# Side-chain choices in a minibinder for Mini-ribonuclease 3

The target is Mini-ribonuclease 3 from Bacillota.

Target sequence: MADYLAVSMADDDIKNISALGLAHVGDAVYELMVRTWLCASGRATAKGLHKAAITYVSAPAQARGVQKLLPVLTEEEHAVFRRGRNTRVNSVPRNATLEEYHASTGFETLFGYLWLKNRADRLNELFEIIIGPPTRPTEV

Starting binder sequence: SLEEEEDRLLYLGELLAKAMNFYKLQHRLAEMAGDEEKTKKYLDLWAAASKMFAEVMRKYEAVQAQ

Predicted starting complex, target first:
């Protein structure tokens, strides 16, 4: 029986998915996790939803989230992030907001990859780092 | 009131954040398709939305400082 909440793609199949395809999945996954968290934490009010969009979901917010994740990513996860961030474009204007654009893309590519590899525990671990205090608040 | 202005700025911030994400994905699609006209279009739209978002965030932070 197919389980679209627990897909586990083989490496050869995932390699055929473009950075856009992975980021497309990751955009939805991360948004779902944020919205799920708002409901579970009693923050699903009109103001809470708007604040979450600018604090966690926007490209600048995702770029800040990347800074929290970089120290804890595995080599595999770093490579996936770089694949999304380093999407080669023919012409890229240089400015700080474009760095956020690329970081946001790497962020989404990583979340899409982990989802398609059925790594839900890792997704939750990374998400807790994003929404939690700056460093190691809870590990035993 | 300051509360009404804060709520309006949060709403605008969310709209702009979603627009930026939409334009980013469309820019990517156009780049992959080799569509130079749409590539420029969506990158320009993303940049414009990014500038507006930064301005909204500046005003939001100013309201919160009061």
């Amino acid at each position: 029986m197919a389980d679209y909440l627990a897909v586990s793609m083989a490496d050869d199949d995932i390699k055929n998915i473009s950075a856009l395809g992975l980021a497309h999945v990751g955009d939805a996954v991360y948004e779902l996790m944020v919205r799920t968290w708002l409901c579970a934490s009693g923050r699903a009010t009109a103001k809470g939803l708007h604040k979450a969009a600018i604090t966690y979901v926007s490209a600048p917010a995702q770029a800040r989230g990347v800074q929290k994740l970089l120290p804890v990513l595995t080599e595999e996860e770093h490579a996936v992030f770089r694949r999304g961030r380093n999407t080669r474009v023919n012409s890229v204007p240089r400015n700080a907001t474009l760095e956020e654009y690329h970081a946001s893309t790497g962020f989404e590519t990583l979340f899409g990859y982990l989802w398609l590899k059925n790594r839900a525990d890792r997704l939750n671990e990374l998400f807790e780092i994003i929404i939690g205090p700056p460093t190691r608040p809870t590990e035993v | 009131s300051l509360e009404e202005e804060e709520d309006r700025l949060l709403y605008l911030g969310e709209l702009l954040a979603k627009a930026m994400n939409f334009y980013k994905l469309q820019h990517r699609l156009a780049e992959m398709a080799g569509d130079e006209e749409k590539t420029k279009k969506y990158l320009d739209l993303w940049a414009a939305a990014s500038k507006m978002f930064a301005e909204v965030m500046r005003k939001y932070e100013a309201v919160q400082a009061q």

All structures and binding outcomes here are computed predictions, not laboratory measurements.

## Design 1

Problem: Binder L29, in helix 1, only grazes target L20. Would L29I give a better binder than the starting design?

Solution: No, an equivalent binder is predicted, so the starting design remains the current lead. I29 makes no lasting target contact, suggesting that neither side chain contributes much here.

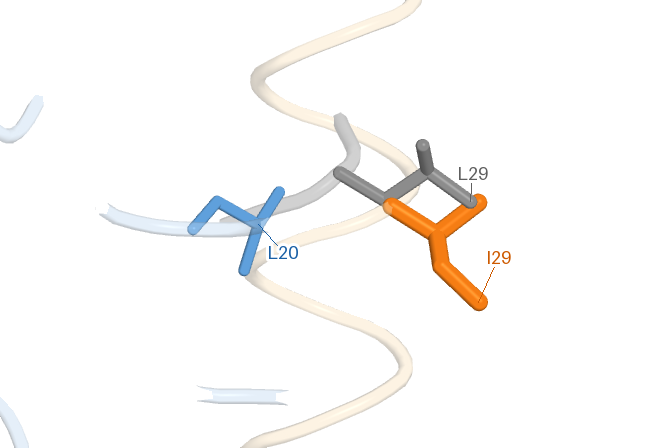
L29I near target L20, with the old side chain gray, the new one orange and the target's residues blue. Dashes in these pictures mark polar contacts in a single prediction; the text follows the consensus of the predictions, so the two can differ.

## Design 2

Problem: Binder L10 (helix 1) rests against target K47, K51 and I54, and binder F53 (helix 2) against target I54, S58 and P60. If the binder carried L10F+F53Y, would binding get stronger?

Solution: No, it is predicted to weaken, and both mutations are dropped. The binder cannot be placed reliably on the target, so contacts offer no explanation.

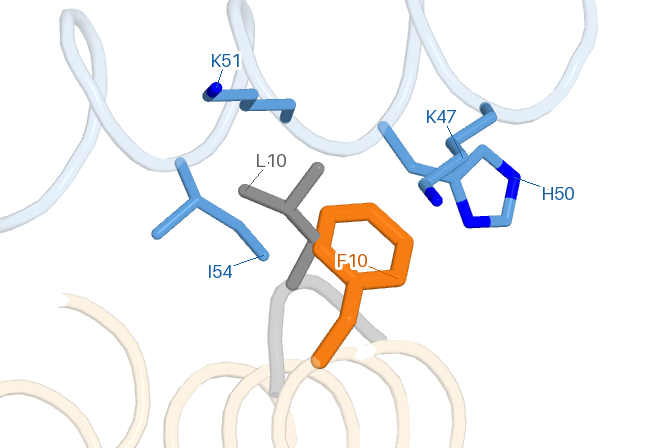
L10F with target K47, H50, K51 and I54.

## Design 3

Problem: Binder R28, in helix 1, touches target L20 and T105 and hydrogen-bonds to the latter. How does R28K compare with the current lead?

Solution: It probably matches the lead, which stays. K28 lacks the hydrogen bond but lies against target L20, Y101 and T105, so the added packing may offset that loss.

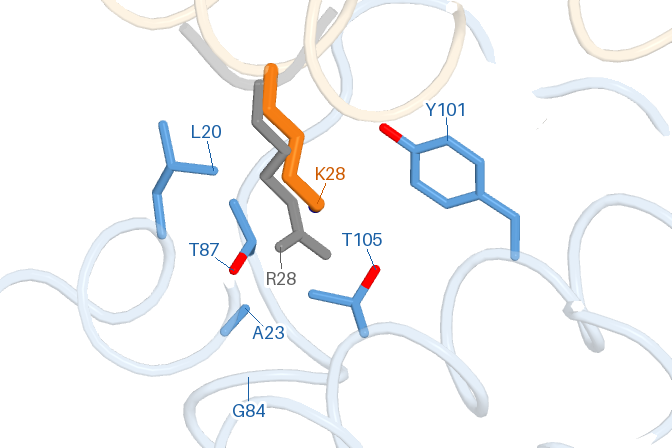
R28K with target L20, A23, Y101 and T105.

## Design 4

Problem: Binder E31, in helix 1, brushes target R88, V89 and N90. Does E31I impair binding?

Solution: No, it improves predicted binding and becomes the current lead. I31 settles against target L20 and V89, nonpolar neighbors that likely suit a branched hydrocarbon better than a carboxylate. Elsewhere, binder K24 gains a salt bridge to target D27, and binder D7 replaces E6 as the partner of target K47.

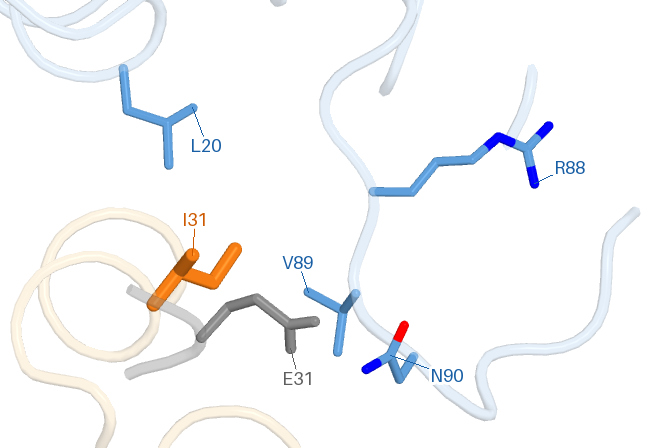
E31I with target L20, R88, V89 and N90.

## Design 5

Problem: Binder G13, in helix 1, scarcely reaches target I54. Is G13M a gain or a loss for binding?

Solution: Seemingly a loss, going by the prediction, so glycine stays. M13 does meet target I54, but binder E14, L25 and F53 lose contact with target A53, D27 and S58, respectively. The added bulk may wedge the surfaces apart.

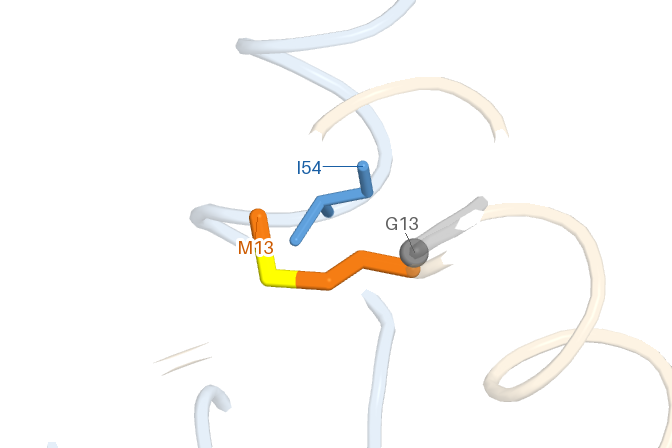
G13M beside target I54.

## Design 6

Problem: In helix 1, binder E14 hydrogen-bonds to target H50 and touches both it and A53, while binder A17 skims target A53 and S58. Does E14Y+A17V hurt binding?

Solution: No, it is predicted to help, and both mutations join the current lead. Y14 lies against target H50 and A53 without the hydrogen bond, and V17 fits against target A53, I54 and S58. Fuller nonpolar packing is a plausible reason, though neither mutation can be credited alone.

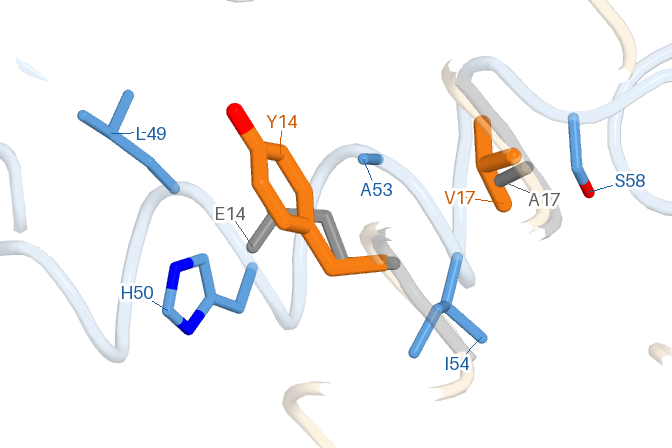
E14Y+A17V with target L49, H50, A53, I54 and S58.

## Design 7

Problem: Binder R28 now touches target L20, hydrogen-bonds to T105 and forms a salt bridge with E108. Binder L43, in helix 2, just reaches target L98. Would R28H+L43F give a better binder?

Solution: No, an equivalent one is expected, and the lead is unchanged. H28 contacts target L20 and T105 and hydrogen-bonds to Y101 and T105, while F43 meets target V92 and L98. These gains may be offset by lost salt bridges to target E108 and D27.

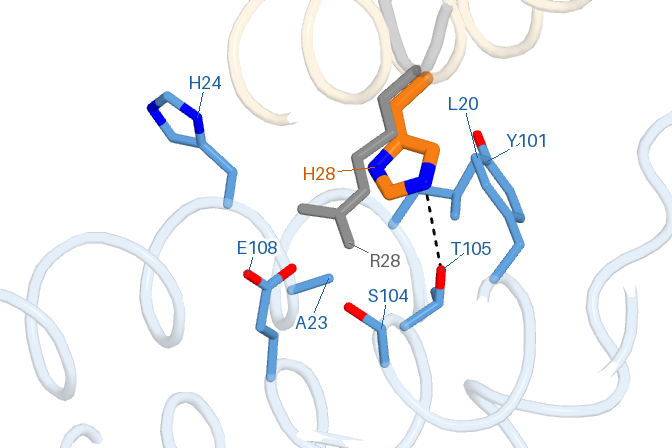
R28H with target L20, Y101, T105 and E108.

## Design 8

Problem: Binder L25, in helix 1, makes only glancing contact with target H24, while binder R28 engages target L20, T105 and E108. With L25K+R28H, would binding get stronger?

Solution: Yes, it is predicted to strengthen, making this the current lead. K25 lies along target D27 and forms a salt bridge with E108, while H28 keeps the contacts with target L20 and T105. Binder E36 also gains a salt bridge to target R88. Lysine likely suits the acidic patch, supplying the charge that R28H removes, but the two mutations share the credit.

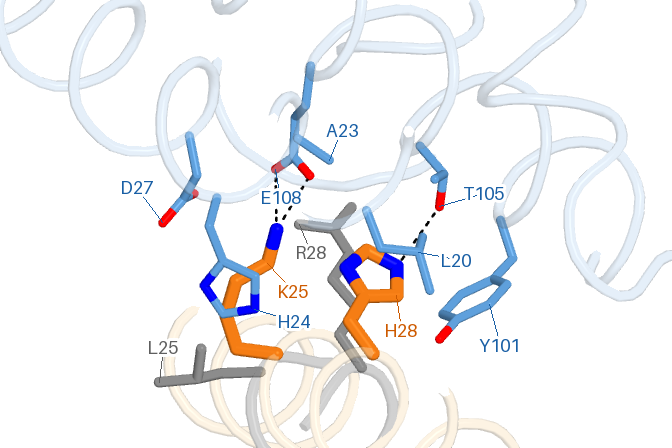
L25K+R28H with target L20, H24, D27, T105 and E108.

## Design 9

Problem: Binder H28 touches target L20 and hydrogen-bonds to T105. Binder W46, in helix 2, covers target T97 and Y101. How does H28R+W46F fare against the current lead?

Solution: It probably underperforms, so it is set aside. R28 keeps the hydrogen bond and pairs with target E108 but leaves L20, and binder K25 switches from target E108 to D27. F46 touches target A59, T97 and Y101. Competition between the positive side chains, or the smaller ring at 46, could be responsible.

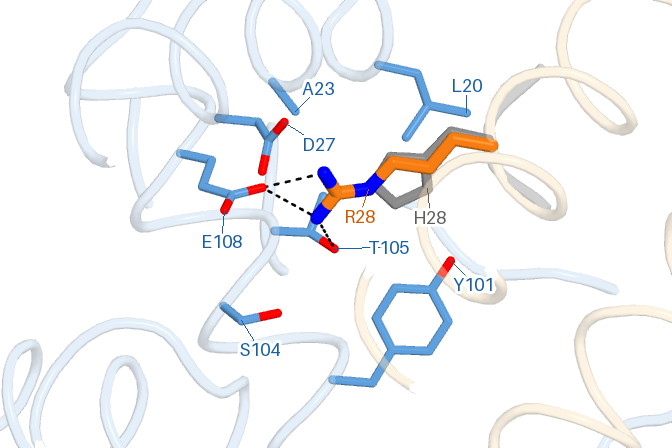
H28R with target L20, D27, T105 and E108.

## Design 10

Problem: Binder Y14 leans on target H50 and A53, and binder E36, in helix 2, forms a salt bridge with target R88. Does Y14T+E36Q impair binding?

Solution: Yes, predicted binding is impaired, and the lead stands. T14 hydrogen-bonds to target H50 but no longer reaches A53, and neutral Q36 has no stable partner. Lost aromatic packing, the lost charge pair or both may outweigh the new hydrogen bonds.

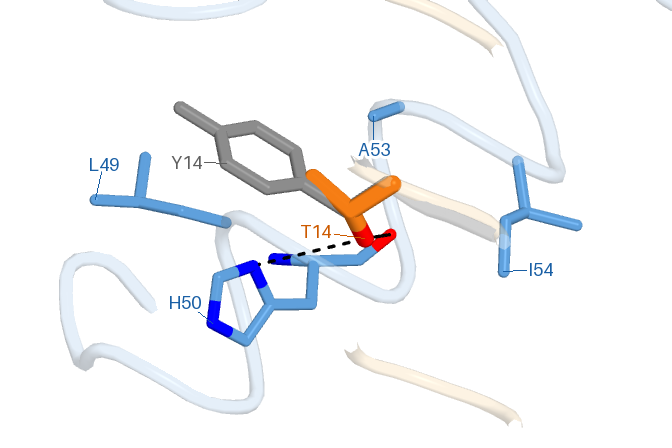
Y14T with target L49, H50, A53 and I54.

## Design 11

Problem: Binder F53, in helix 2, sits against target I54. Is F53L a gain or a loss for binding?

Solution: A predicted loss, so phenylalanine stays. L53 merely grazes target S58, and binder L10 loses contact with target H50. Leucine is also hydrophobic, but apparently lacks the ring's reach toward target I54.

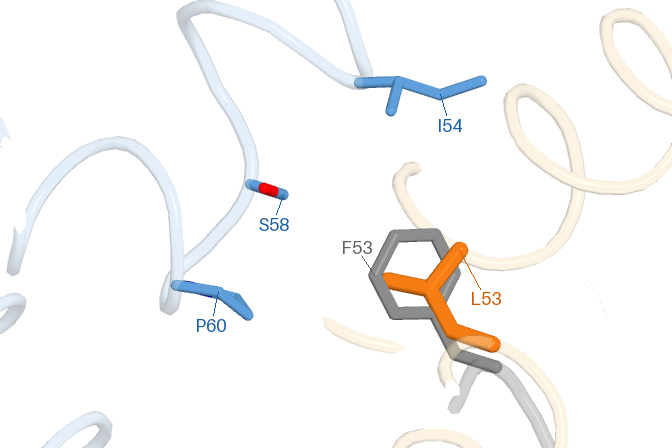
F53L with target I54, S58 and P60.

## Design 12

Problem: Binder N21, in helix 1, hydrogen-bonds to target D27. Does N21H hurt binding?

Solution: No, it is essentially neutral in the prediction and is not carried forward. H21 keeps the hydrogen bond and adds packing against target D27, suggesting that either donor serves this carboxylate.

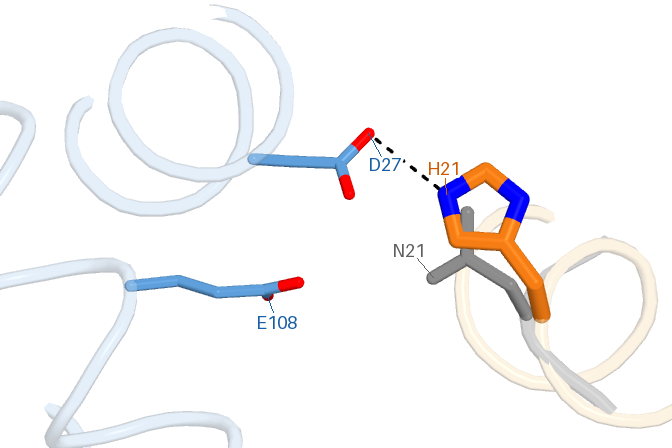
N21H with target D27 and E108.

## Design 13

Problem: Binder D7, early in helix 1, forms a salt bridge with target K47. Binder H28 contacts target L20 and hydrogen-bonds to T105. Would D7W+H28N give a better binder?

Solution: No, a far worse binder is predicted, and the lead is kept. W7 rests on target K47 with no charge pairing, and N28 retains target L20 but loses T105. Binder N21 and K25 also lose contacts with target D27. Disruption of this polar network is a plausible cause, though the bulky tryptophan may contribute.

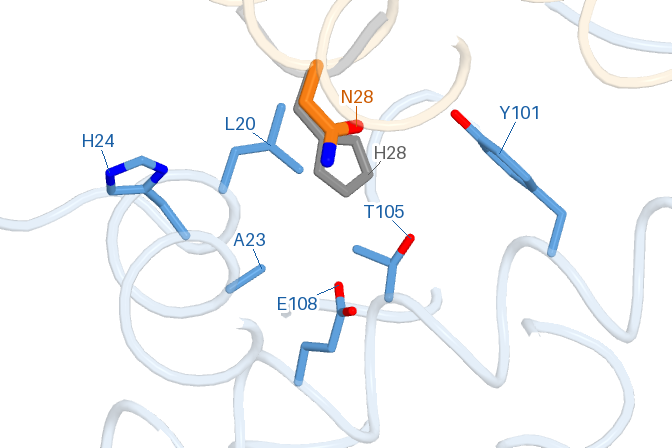
H28N with target L20, Y101, T105 and E108.

## Design 14

Problem: In helix 2, binder L43 touches target Y101, and binder F53 touches target I54. If the binder carried L43I+F53I, would binding get stronger?

Solution: No, it is predicted to weaken greatly, and neither mutation is kept. I43 contacts target L98 and Y101, but I53 has no lasting partner. As with F53L, losing the ring against target I54 likely matters, although the contacts do not settle why this drop is larger.

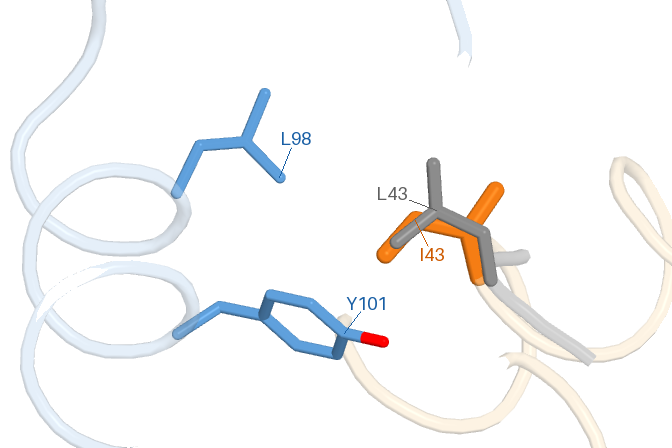
L43I with target L98 and Y101.

## Design 15

Problem: Binder D7 pairs with the positive charge of target K47. How does D7Y compare with the current lead?

Solution: It probably matches the lead, so aspartate stays. Y7 gives up the salt bridge and only brushes target H50. That bridge seems dispensable, which points toward H28N in design 13 without clearing D7W.

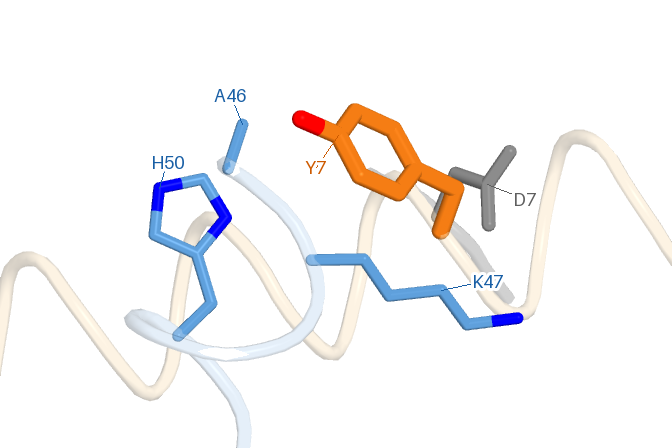
D7Y with target A46, K47 and H50.

## Design 16

Problem: Binder D7 pairs with target K47, while binder K25 touches target D27 and pairs with E108. Does D7E+K25A impair binding?

Solution: Yes, binding is expected to suffer, and the lead stands. Neither E7 nor A25 holds a steady target contact. Since D7Y sheds its salt bridge at no apparent cost, removing lysine from the acidic patch is the likelier cause.

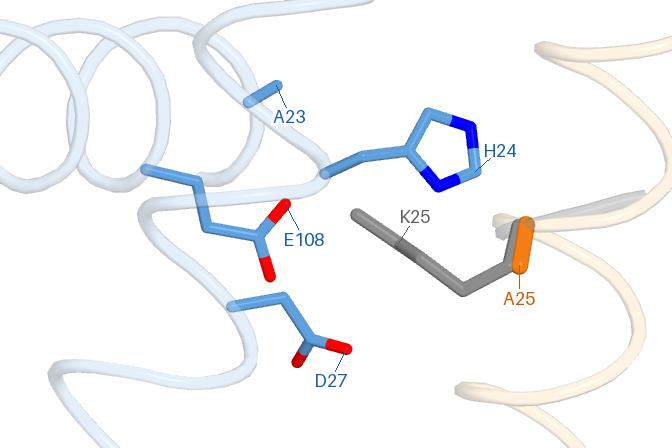
K25A with target A23, H24, D27 and E108.

## What this target wants from a binder

The best overall is design 8, which carries E14Y+A17V+L25K+R28H+E31I and is predicted to bind far better than the starting design.

Final binder sequence: SLEEEEDRLLYLGYLLVKAMNFYKKQHHLAIMAGDEEKTKKYLDLWAAASKMFAEVMRKYEAVQAQ

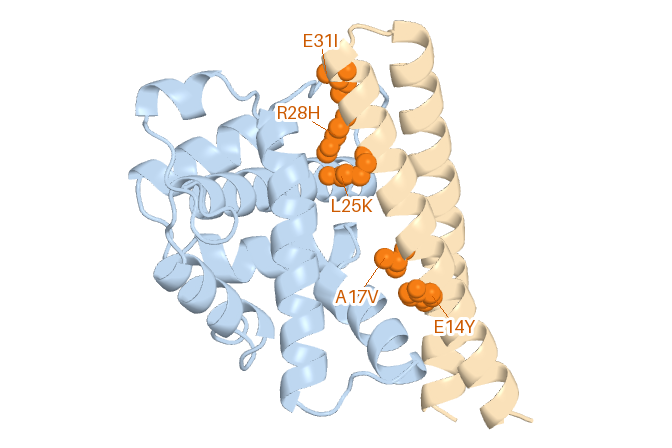
The whole final complex, with the target pale blue, the binder pale orange and the side chains that differ from the start as orange spheres.

The predictions favor close packing over target H50, A53 and I54: tyrosine at binder position 14 together with valine at 17, and phenylalanine at 53, with L10, Y11 and M57 alongside. Glycine fares better than methionine at 13.

Around target D27, T105 and E108, they favor lysine at binder position 25 combined with histidine at 28. Binder K24 adds another positive charge, and either asparagine or histidine supplies a hydrogen bond at 21. Nearby, a nonpolar isoleucine at 31 joins binder M32 on target L20, binder E36 pairs with target R88, and binder H27, L43 and W46 surround target Y101.

The predictions argue against adding bulk at binder position 13 or replacing the ring at 53 with an aliphatic side chain. Alanine at 25 and asparagine at 28 also look risky, as do L10F+F53Y, Y14T+E36Q and H28R+W46F, though all of that evidence comes from paired mutations. The single substitutions at binder positions 7 and 29 make little predicted difference.